Notebook on a nanobody against the sigma-70 subunit of RNA polymerase

The target was the sigma-70 subunit of RNA polymerase from Subtercola, possibly a single domain of it. Sigma factors guide bacterial RNA polymerase to promoters.

Target sequence: MAETLDELEEAVASLRVVTEERERLIRRRDELIRAALKGGATWVQIQGVTGLSPRGLSLAIKRLPEE

The binder was a nanobody of 122 residues, numbered here sequentially along the chain shown.

Starting nanobody: QVQLQESGGGLVQAGGSLRLSCAASGTSLVIDNMGWYRQAPGKEREFVATILDAGLTLYADSVKGRFTISRDNAKNTVYLQMNSLKPEDTAVYYCAVEATRGRGSTRLSQYWGQGTQVTVSS

Computed backbone of the complex, before any changes:
């Protein structure tokens, strides 16, 4: 019983670390999307590289702070 | 097939204004992103502005504050209002759209207009 709760705690802690890293990488990806658009990359090129739909691309840019 | 018709280019004095239009037409056309690019003689084509699916806009630093992109979804038309024009804005301006082509296809493609000349004299 106590050992199972310790394992659960470790799993939750690991999920938190991975979630934080995922969020960081998404922000970096989204910054790169904006830079690529401004650098002249096409929407289709970016969507092909990222797997995002047109709506997904729009939401990615929307999530960024204003420049 | 997708047809893009640009209009509104021409010759204007520095400090003046022009409004570009680009109408997209075609069978079974669903348009997502729209935008403008430009190419000056001897230079690579560069990004000017985009208006994304949700209406979010993005501008090249060189035009921010002077140019405004907008769209009319009922007419499948994108506009570029160009104010405070400078000789450096002289270029062929190209409309671009991202659209789903044809029946039974979900493949997105980017389509380009033939360009409209904008000339800003000092």
């Amino acid at each position: 019983m106590a050992e199972t709760l310790d394992e659960l705690e470790e799993a939750v802690a690991s999920l938190r670390v991975v979630t934080e890293e995922r969020e960081r990488l998404i922000r970096r990806r989204d910054e790169l999307i904006r830079a690529a658009l401004k650098g002249g990359a096409t929407w289709v090129q970016i969507q092909g590289v990222t797997g995002l739909s047109p709506r997904g691309l729009s939401l990615a840019i929307k999530r960024l702070p204003e420049e | 097939q997708v047809q893009l018709q640009e209009s509104g280019g021409g010759l204007v004095q520095a400090g003046g204004s022009l409004r570009l239009s680009c109408a997209a037409s075609g069978t079974s056309l669903v348009i997502d992103n729209m935008g403008w690019y430009r190419q000056a003689p001897g230079k690579e084509r560069e990004f000017v502005a985009t208006i994304l699916d949700a209406g979010l806009t993005l501008y090249a630093d060189s035009v921010k504050g002077r140019f405004t992109i907008s769209r009319d979804n009922a007419k499948n038309t994108v506009y570029l209002q160009m104010n405070s024009l400078k000789p450096e804005d002289t270029a062929v301006y190209y409309c671009a759209v991202e659209a789903t082509r044809g029946r039974g296809s979900t493949r997105l493609s980017q389509y380009w207009g033939q360009g409209t000349q904008v000339t800003v004299s000092s």

Structures and binding effects alike were computed, not measured, and could be wrong.

In the starting model, the nanobody sat across target helices and the loops joining them, with target W43 near the middle. Binder N33, T50, A96, E98 and Q110 all lay against W43; T50 also hydrogen-bonded to it, and Q110 to its backbone. On one side, L58 and F47 covered target L37 and K38, while L52 and L56 reached I61. On the other, D32 and L108 rested on P54. D61 paired with K38 and K64 with E67, both through opposite charges. Each mutant below was built on the best design so far, called the template.

The first mutant carried L58F and L108Y. In the template, L58 lay on target R34, L37 and K38, and L108 on P54. With L58F and L108Y in place, predicted binding fell, and the template stayed as it was. The model gave no reliable placement for either new side chain. Both rings are bulkier than leucine and may not have fitted the space it filled, though the pair cannot be separated.

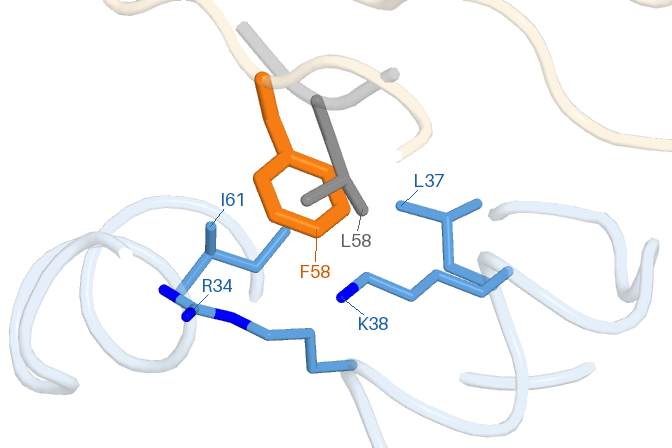
Close-up of L58F near target R34, L37, K38 and I61, with the old side chain gray, the new one orange and the target's residues blue. Each close-up shows one of several predicted models, with close polar atoms joined by dashes; the text goes by what most predictions agree on, which may be fewer bonds.

Next came L58K with E98Y. L58 covered R34, L37 and K38; E98 lay against W43 and V44 and hydrogen-bonded to Q47. Here L58K and E98Y were examined together. Binding to the target was predicted to be greatly diminished by them, so the template was kept. Neither residue could be placed with confidence. A likely factor is that K58 would bring positive charge towards R34 and K38.

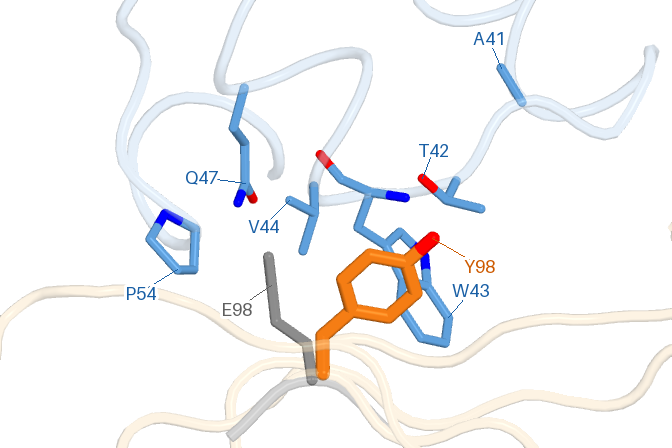
Close-up of E98Y, laid onto the earlier design's pose, near target A41, T42, W43, V44, Q47 and P54.

The third mutant combined M34L and T50V. M34 made only slight contact with target W43, whereas T50 both packed against W43 and hydrogen-bonded to it. With M34L and T50V, the binder was predicted to hold the target much less firmly. The template did not change. No trustworthy contacts were modelled for the new pair. Valine is close to threonine in size but lacks its hydroxyl, so a lost hydrogen bond to W43 is a plausible cause.

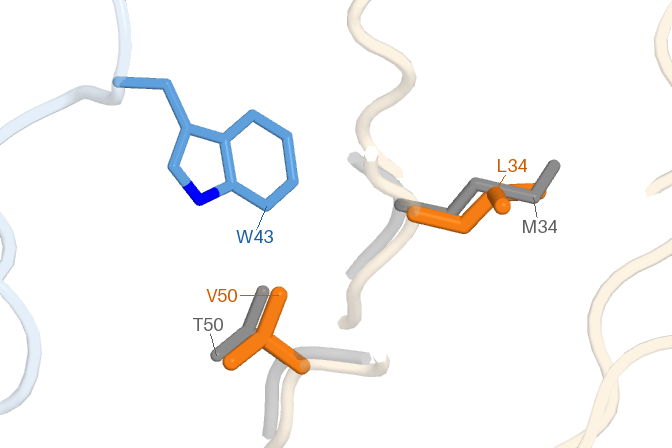
Close-up of T50V and M34L near target W43.

L56I and L58G followed. L56 rested on target I61 and K62, and L58 on R34, L37 and K38. With L56I and L58G in place, predicted binding fell a long way, and the template was retained. The modelled position of both residues was uncertain. Glycine has no side chain to cover L37, which probably mattered, but the share owed to L56I is unknown.

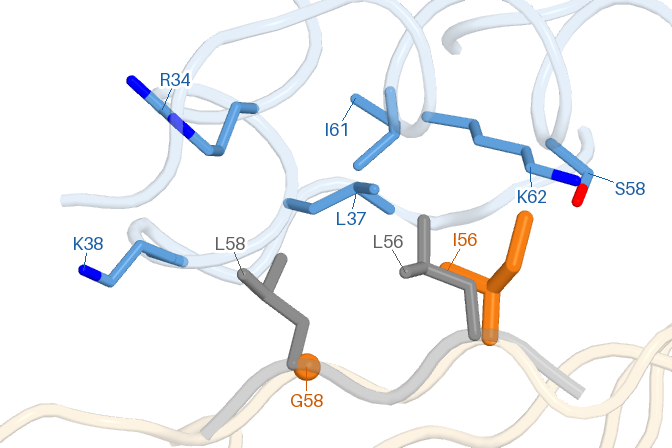
Close-up of L56I and L58G, laid onto the earlier design's pose, near target R34, L37, K38, S58, I61 and K62.

The fifth mutant held A96F and E98R. A96 was a small residue against target W43; its neighbour E98 touched W43 and V44 and hydrogen-bonded to Q47. Here A96F and E98R were examined. Binding to the target was predicted to be strongly diminished by them, and the template carried on. The model could not settle either side chain. E98R swaps a negative charge for a positive one and may have cost the bond to Q47, although A96F could share the blame.

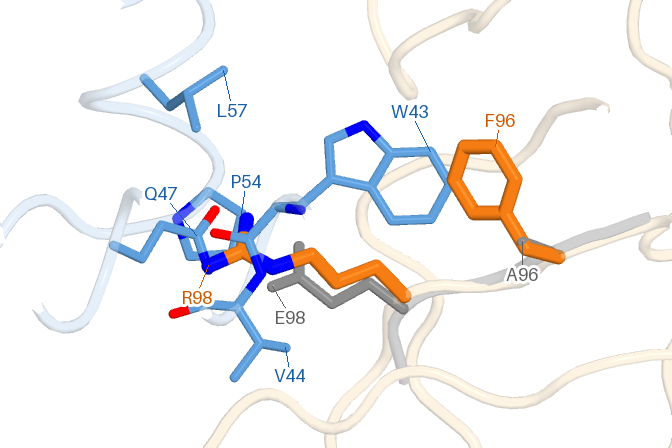
Close-up of E98R and A96F, laid onto the earlier design's pose, near target W43, V44, Q47, P54 and L57.

A96W was then paired with Q110V. A96 lay on W43, while Q110 covered T42 and W43 and hydrogen-bonded to the backbone of W43. With A96W and Q110V, the binder was predicted to hold the target far less firmly. The template remained in use. Contacts for W96 and V110 were not resolved. Valine cannot form the side-chain hydrogen bond that glutamine made, which may explain part of the drop.

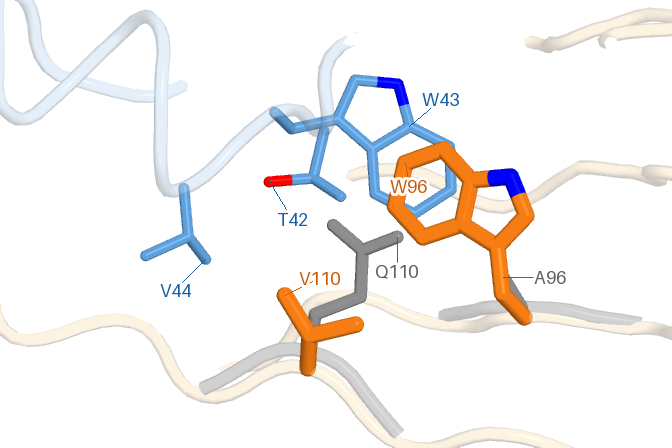
Close-up of Q110V and A96W, laid onto the earlier design's pose, near target T42, W43 and V44.

The seventh mutant brought Y59V and A96E. Y59 only grazed target K38, and A96 packed against W43. With Y59V and A96E in place, predicted binding fell, so the template stood. Neither new residue had a dependable position. Glutamate is larger than alanine and charged, and may have suited the spot beside W43 poorly.

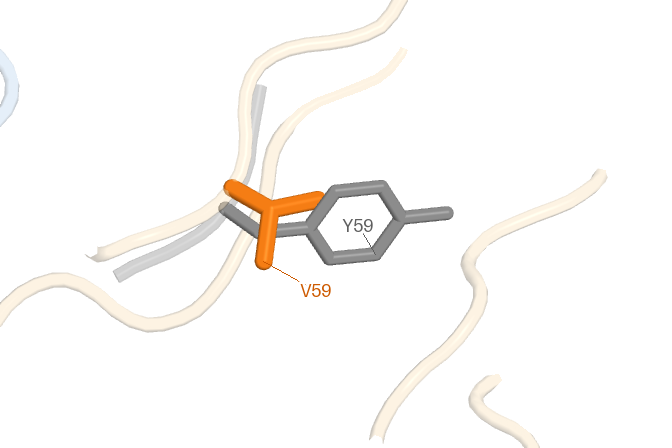
Close-up of Y59V, with no target residue close enough to be drawn.

Next were A54D and Q110E. The backbone of A54 hydrogen-bonded to target S58; Q110 covered T42 and W43 and bonded to the backbone of W43. Here A54D and Q110E were examined. Binding to the target was predicted to be enhanced by them, and this mutant became the template. D54 now formed a salt bridge with K62, and E110 hydrogen-bonded to T42 while lying on T42 and V44. Y37 also gained contact with G40 and a hydrogen bond to the backbone of A41. L52 moved from I61 to W43, while A96 lost W43 and E98 lost V44. The new charge pairing with K62 probably helped, but the two mutations were not tested apart.

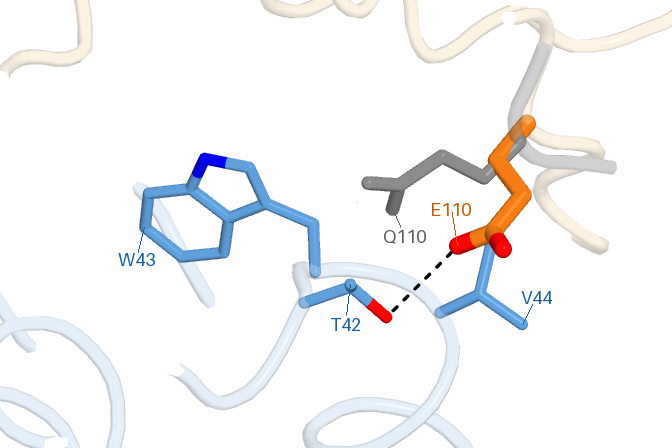
Close-up of Q110E near target T42, W43 and V44.

On this new template, Y59W was joined with E110I. Y59 brushed K38, and E110 had its hydrogen bond to T42 and its contacts with T42 and V44. With Y59W and E110I, the binder was predicted to hold the target much less firmly. The template was left alone. No clear arrangement emerged for either residue. Isoleucine cannot hydrogen-bond through its side chain, so the link to T42 was probably missed.

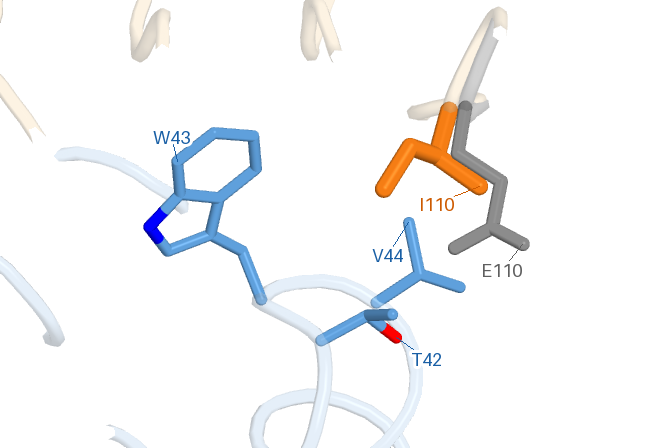
Close-up of E110I near target T42, W43 and V44.

L52F and S109T were tried next. L52 lay against target W43 and S58, and S109 came only lightly near V44. With L52F and S109T in place, predicted binding fell sharply, and the template held its place. The new side chains were not placed reliably. The phenylalanine ring may have been too large for the space beside W43 and S58.

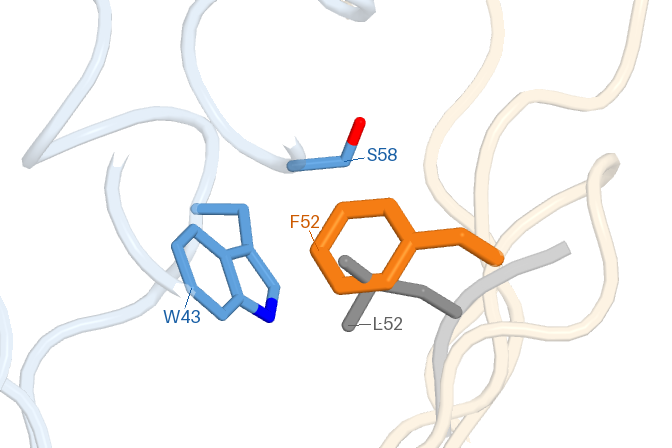
Close-up of L52F near target W43 and S58.

The following mutant had L56W and L108Q. L56 covered I61 and K62. L108 now rested on W43, Q47 and P54, and its backbone hydrogen-bonded to Q47. Here L56W and L108Q were examined. Binding to the target was predicted to be heavily diminished by them, and the template was unchanged. The model was unsure of both. Glutamine is polar where leucine was greasy, and would be a weaker partner for W43 and P54; tryptophan's bulk at 56 may also have counted.

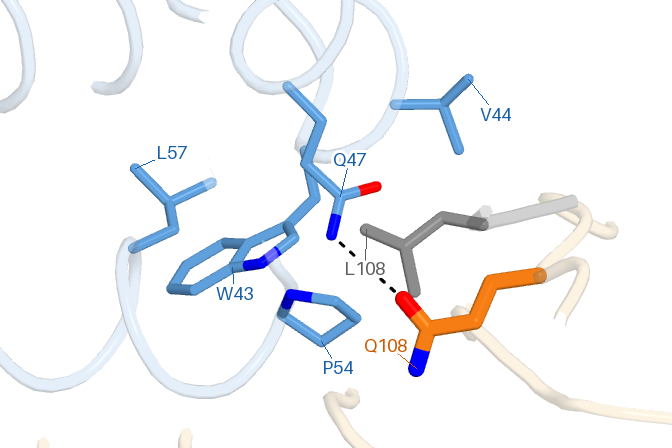
Close-up of L108Q near target W43, V44, Q47, P54 and L57.

Y59F and E110D came next. Y59 barely met K38; E110 hydrogen-bonded to T42 and lay on T42 and V44. With Y59F and E110D, the binder was predicted to hold the target less firmly. The template was kept. F59 still only grazed K38. D110 kept the hydrogen bond to T42 and the contact with V44 but no longer packed on T42, perhaps because aspartate is shorter than glutamate.

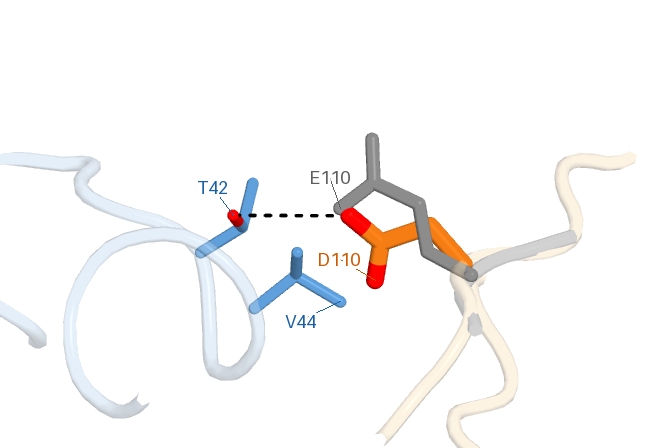
Close-up of E110D near target T42 and V44.

N33F was then combined with T106D. N33 lay on target W43; T106 rested on S53 and P54, with a backbone hydrogen bond to Q47. With N33F and T106D in place, predicted binding rose, and the pair passed into the template. F33 spread over W43, P54 and L57, while D106 made the same contacts as T106. L56 lost I61. The broad aromatic ring is the likelier source of the gain, though the mutations were not separated.

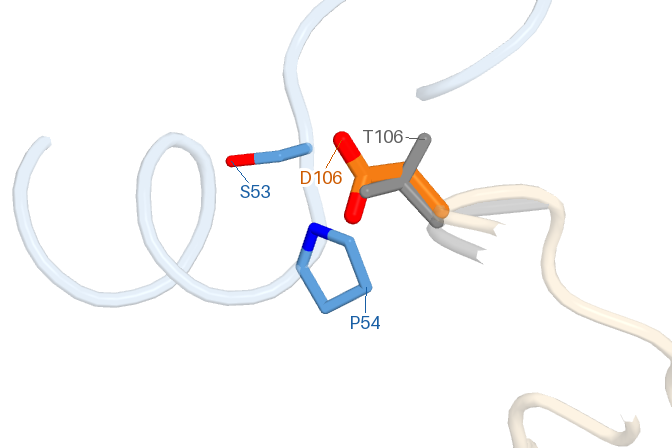
Close-up of T106D near target S53 and P54.

The next mutant carried D54G and L108F. D54 formed the salt bridge with K62; L108 covered W43, Q47 and P54, with its backbone bonded to Q47. Here D54G and L108F were examined. Binding to the target was predicted to be greatly diminished by them, and the template stayed. Neither position was modelled with confidence. Glycine cannot replace the charge that met K62, but the larger ring at 108 may have contributed too.

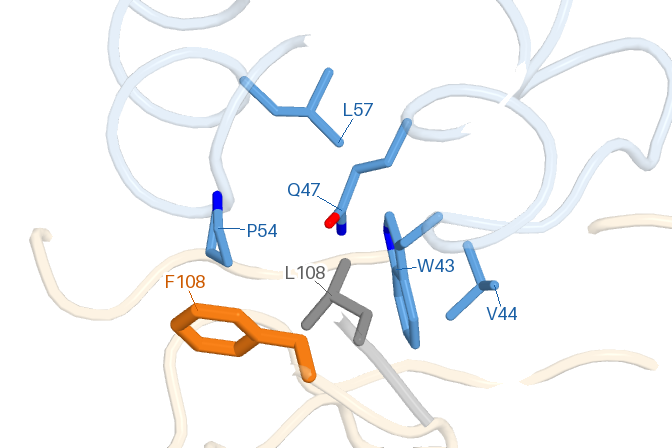
Close-up of L108F near target W43, V44, Q47, P54 and L57.

F33L and T50A followed. F33 lay on W43, P54 and L57, and T50 packed against W43 and hydrogen-bonded to it. With F33L and T50A, the binder was predicted to hold the target far less firmly. The template was not altered. The new contacts could not be read with any certainty. Alanine, like valine earlier, lacks the threonine hydroxyl, and leucine lacks the aromatic ring; either loss could matter.

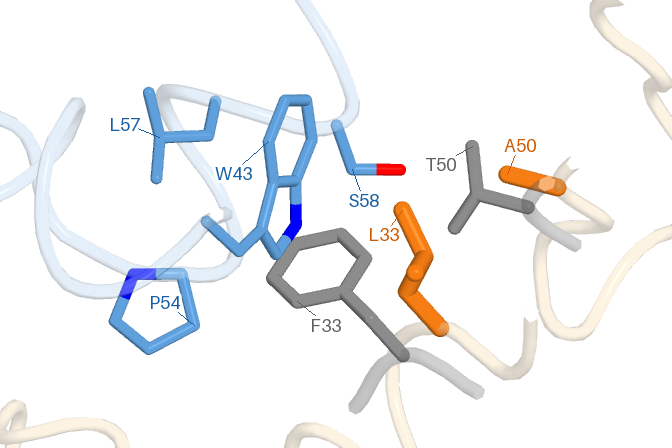
Close-up of F33L and T50A near target W43, P54, L57 and S58.

R107K and L108M were next. R107 just reached Q47, while L108 covered W43, Q47 and P54 and kept its backbone bond to Q47. With R107K and L108M in place, predicted binding fell, and the template remained. Yet K107 still just reached Q47, and M108 kept every contact of L108 while adding V44. The contacts do not explain the drop.

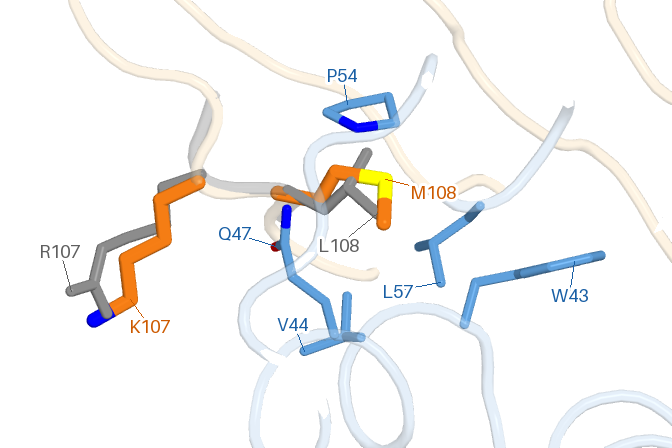
Close-up of L108M and R107K near target W43, V44, Q47, P54 and L57.

Then came L58Q and T100Y. L58 lay on target R34 and L37, and T100 made slight contact with P54. Here L58Q and T100Y were examined. Binding to the target was predicted to be much diminished by them, so the template persisted. Both placements were doubtful. Glutamine is polar and would cover greasy L37 less well than leucine.

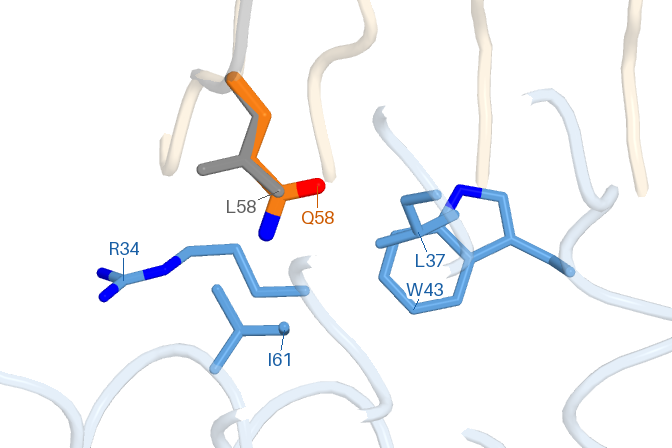
Close-up of L58Q, laid onto the earlier design's pose, near target R34, L37, W43 and I61.

L52S was paired with S109T. L52 packed against W43 and S58, and S109 lightly met V44. With L52S and S109T, the binder was predicted to hold the target more firmly, and both mutations entered the template. S52 made only slight contact with S58, and T109 sat much as S109 had. Elsewhere, D54 gained a hydrogen bond to S58 and a backbone one to K62, while F33 exchanged L57 for S58. The smaller serine may have given these neighbours room.

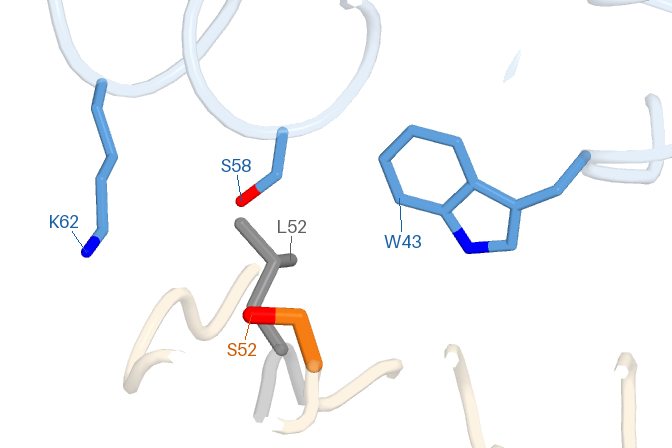
Close-up of L52S near target W43, S58 and K62.

The last mutant had R107L and E110D. R107 barely met Q47; E110 hydrogen-bonded to T42 and lay on V44. With R107L and E110D in place, predicted binding fell steeply, and the template was retained. L107 had no steady contact with the target. D110 turned to R55, forming a salt bridge there and leaving T42 and V44. D54 lost its hydrogen bonds to S58 and K62, and E98 one to the backbone of W43. The new charge pair apparently did not repay those losses.

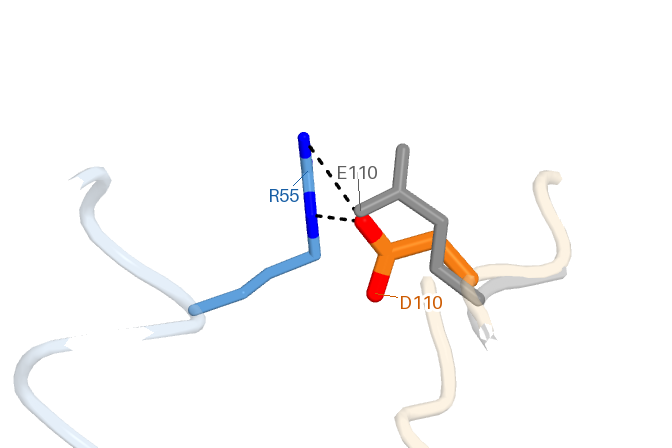
Close-up of E110D, with the old binder laid onto the new pose, near target R55.

The best design overall was therefore the template carrying N33F, L52S, A54D, T106D, S109T and Q110E, predicted to bind far better than the start.

Final nanobody: QVQLQESGGGLVQAGGSLRLSCAASGTSLVIDFMGWYRQAPGKEREFVATISDDGLTLYADSVKGRFTISRDNAKNTVYLQMNSLKPEDTAVYYCAVEATRGRGSDRLTEYWGQGTQVTVSS

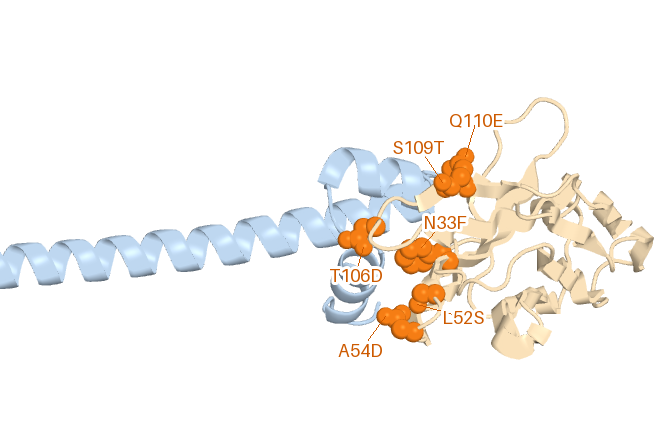
The whole final complex, with the target pale blue, the binder pale orange and the side chains that differ from the start shown as orange spheres.

Taken together, the predictions favor a binder that closes around target W43 and reaches the lysines beside it. Position 50 appears to want threonine, which both packs on W43 and hydrogen-bonds to it; valine and alanine each came with large predicted losses. Position 33 seems to suit an aromatic ring, which in the final model covered W43, P54 and S58. At 96, alanine is the safe choice, since phenylalanine, tryptophan and glutamate all accompanied losses. At 98, glutamate is favored over tyrosine or arginine, and its side chain finally hydrogen-bonded to the backbones of W43 and V44.

Leucine is favored at 58, over L37 and between R34 and K38; phenylalanine, lysine, glycine and glutamine all came with losses. Leucine also looks best at 108, against W43, V44, Q47 and P54, and at 56, near I61 and K62. Position 52 seems to want something small: serine came with a gain and phenylalanine with a large loss, each alongside S109T. An acid at 54 suits K62, and glutamate at 110 suits T42; aspartate there fared worse twice, as did isoleucine once.

What to avoid, then, is bulk at 52 and 96, polar or charged side chains at 58, and the loss of hydrogen-bonding groups at 50 and 110. Every mutant changed two positions at once, so these lessons about single residues remain inferences, and the value of T106D and S109T on their own is unknown.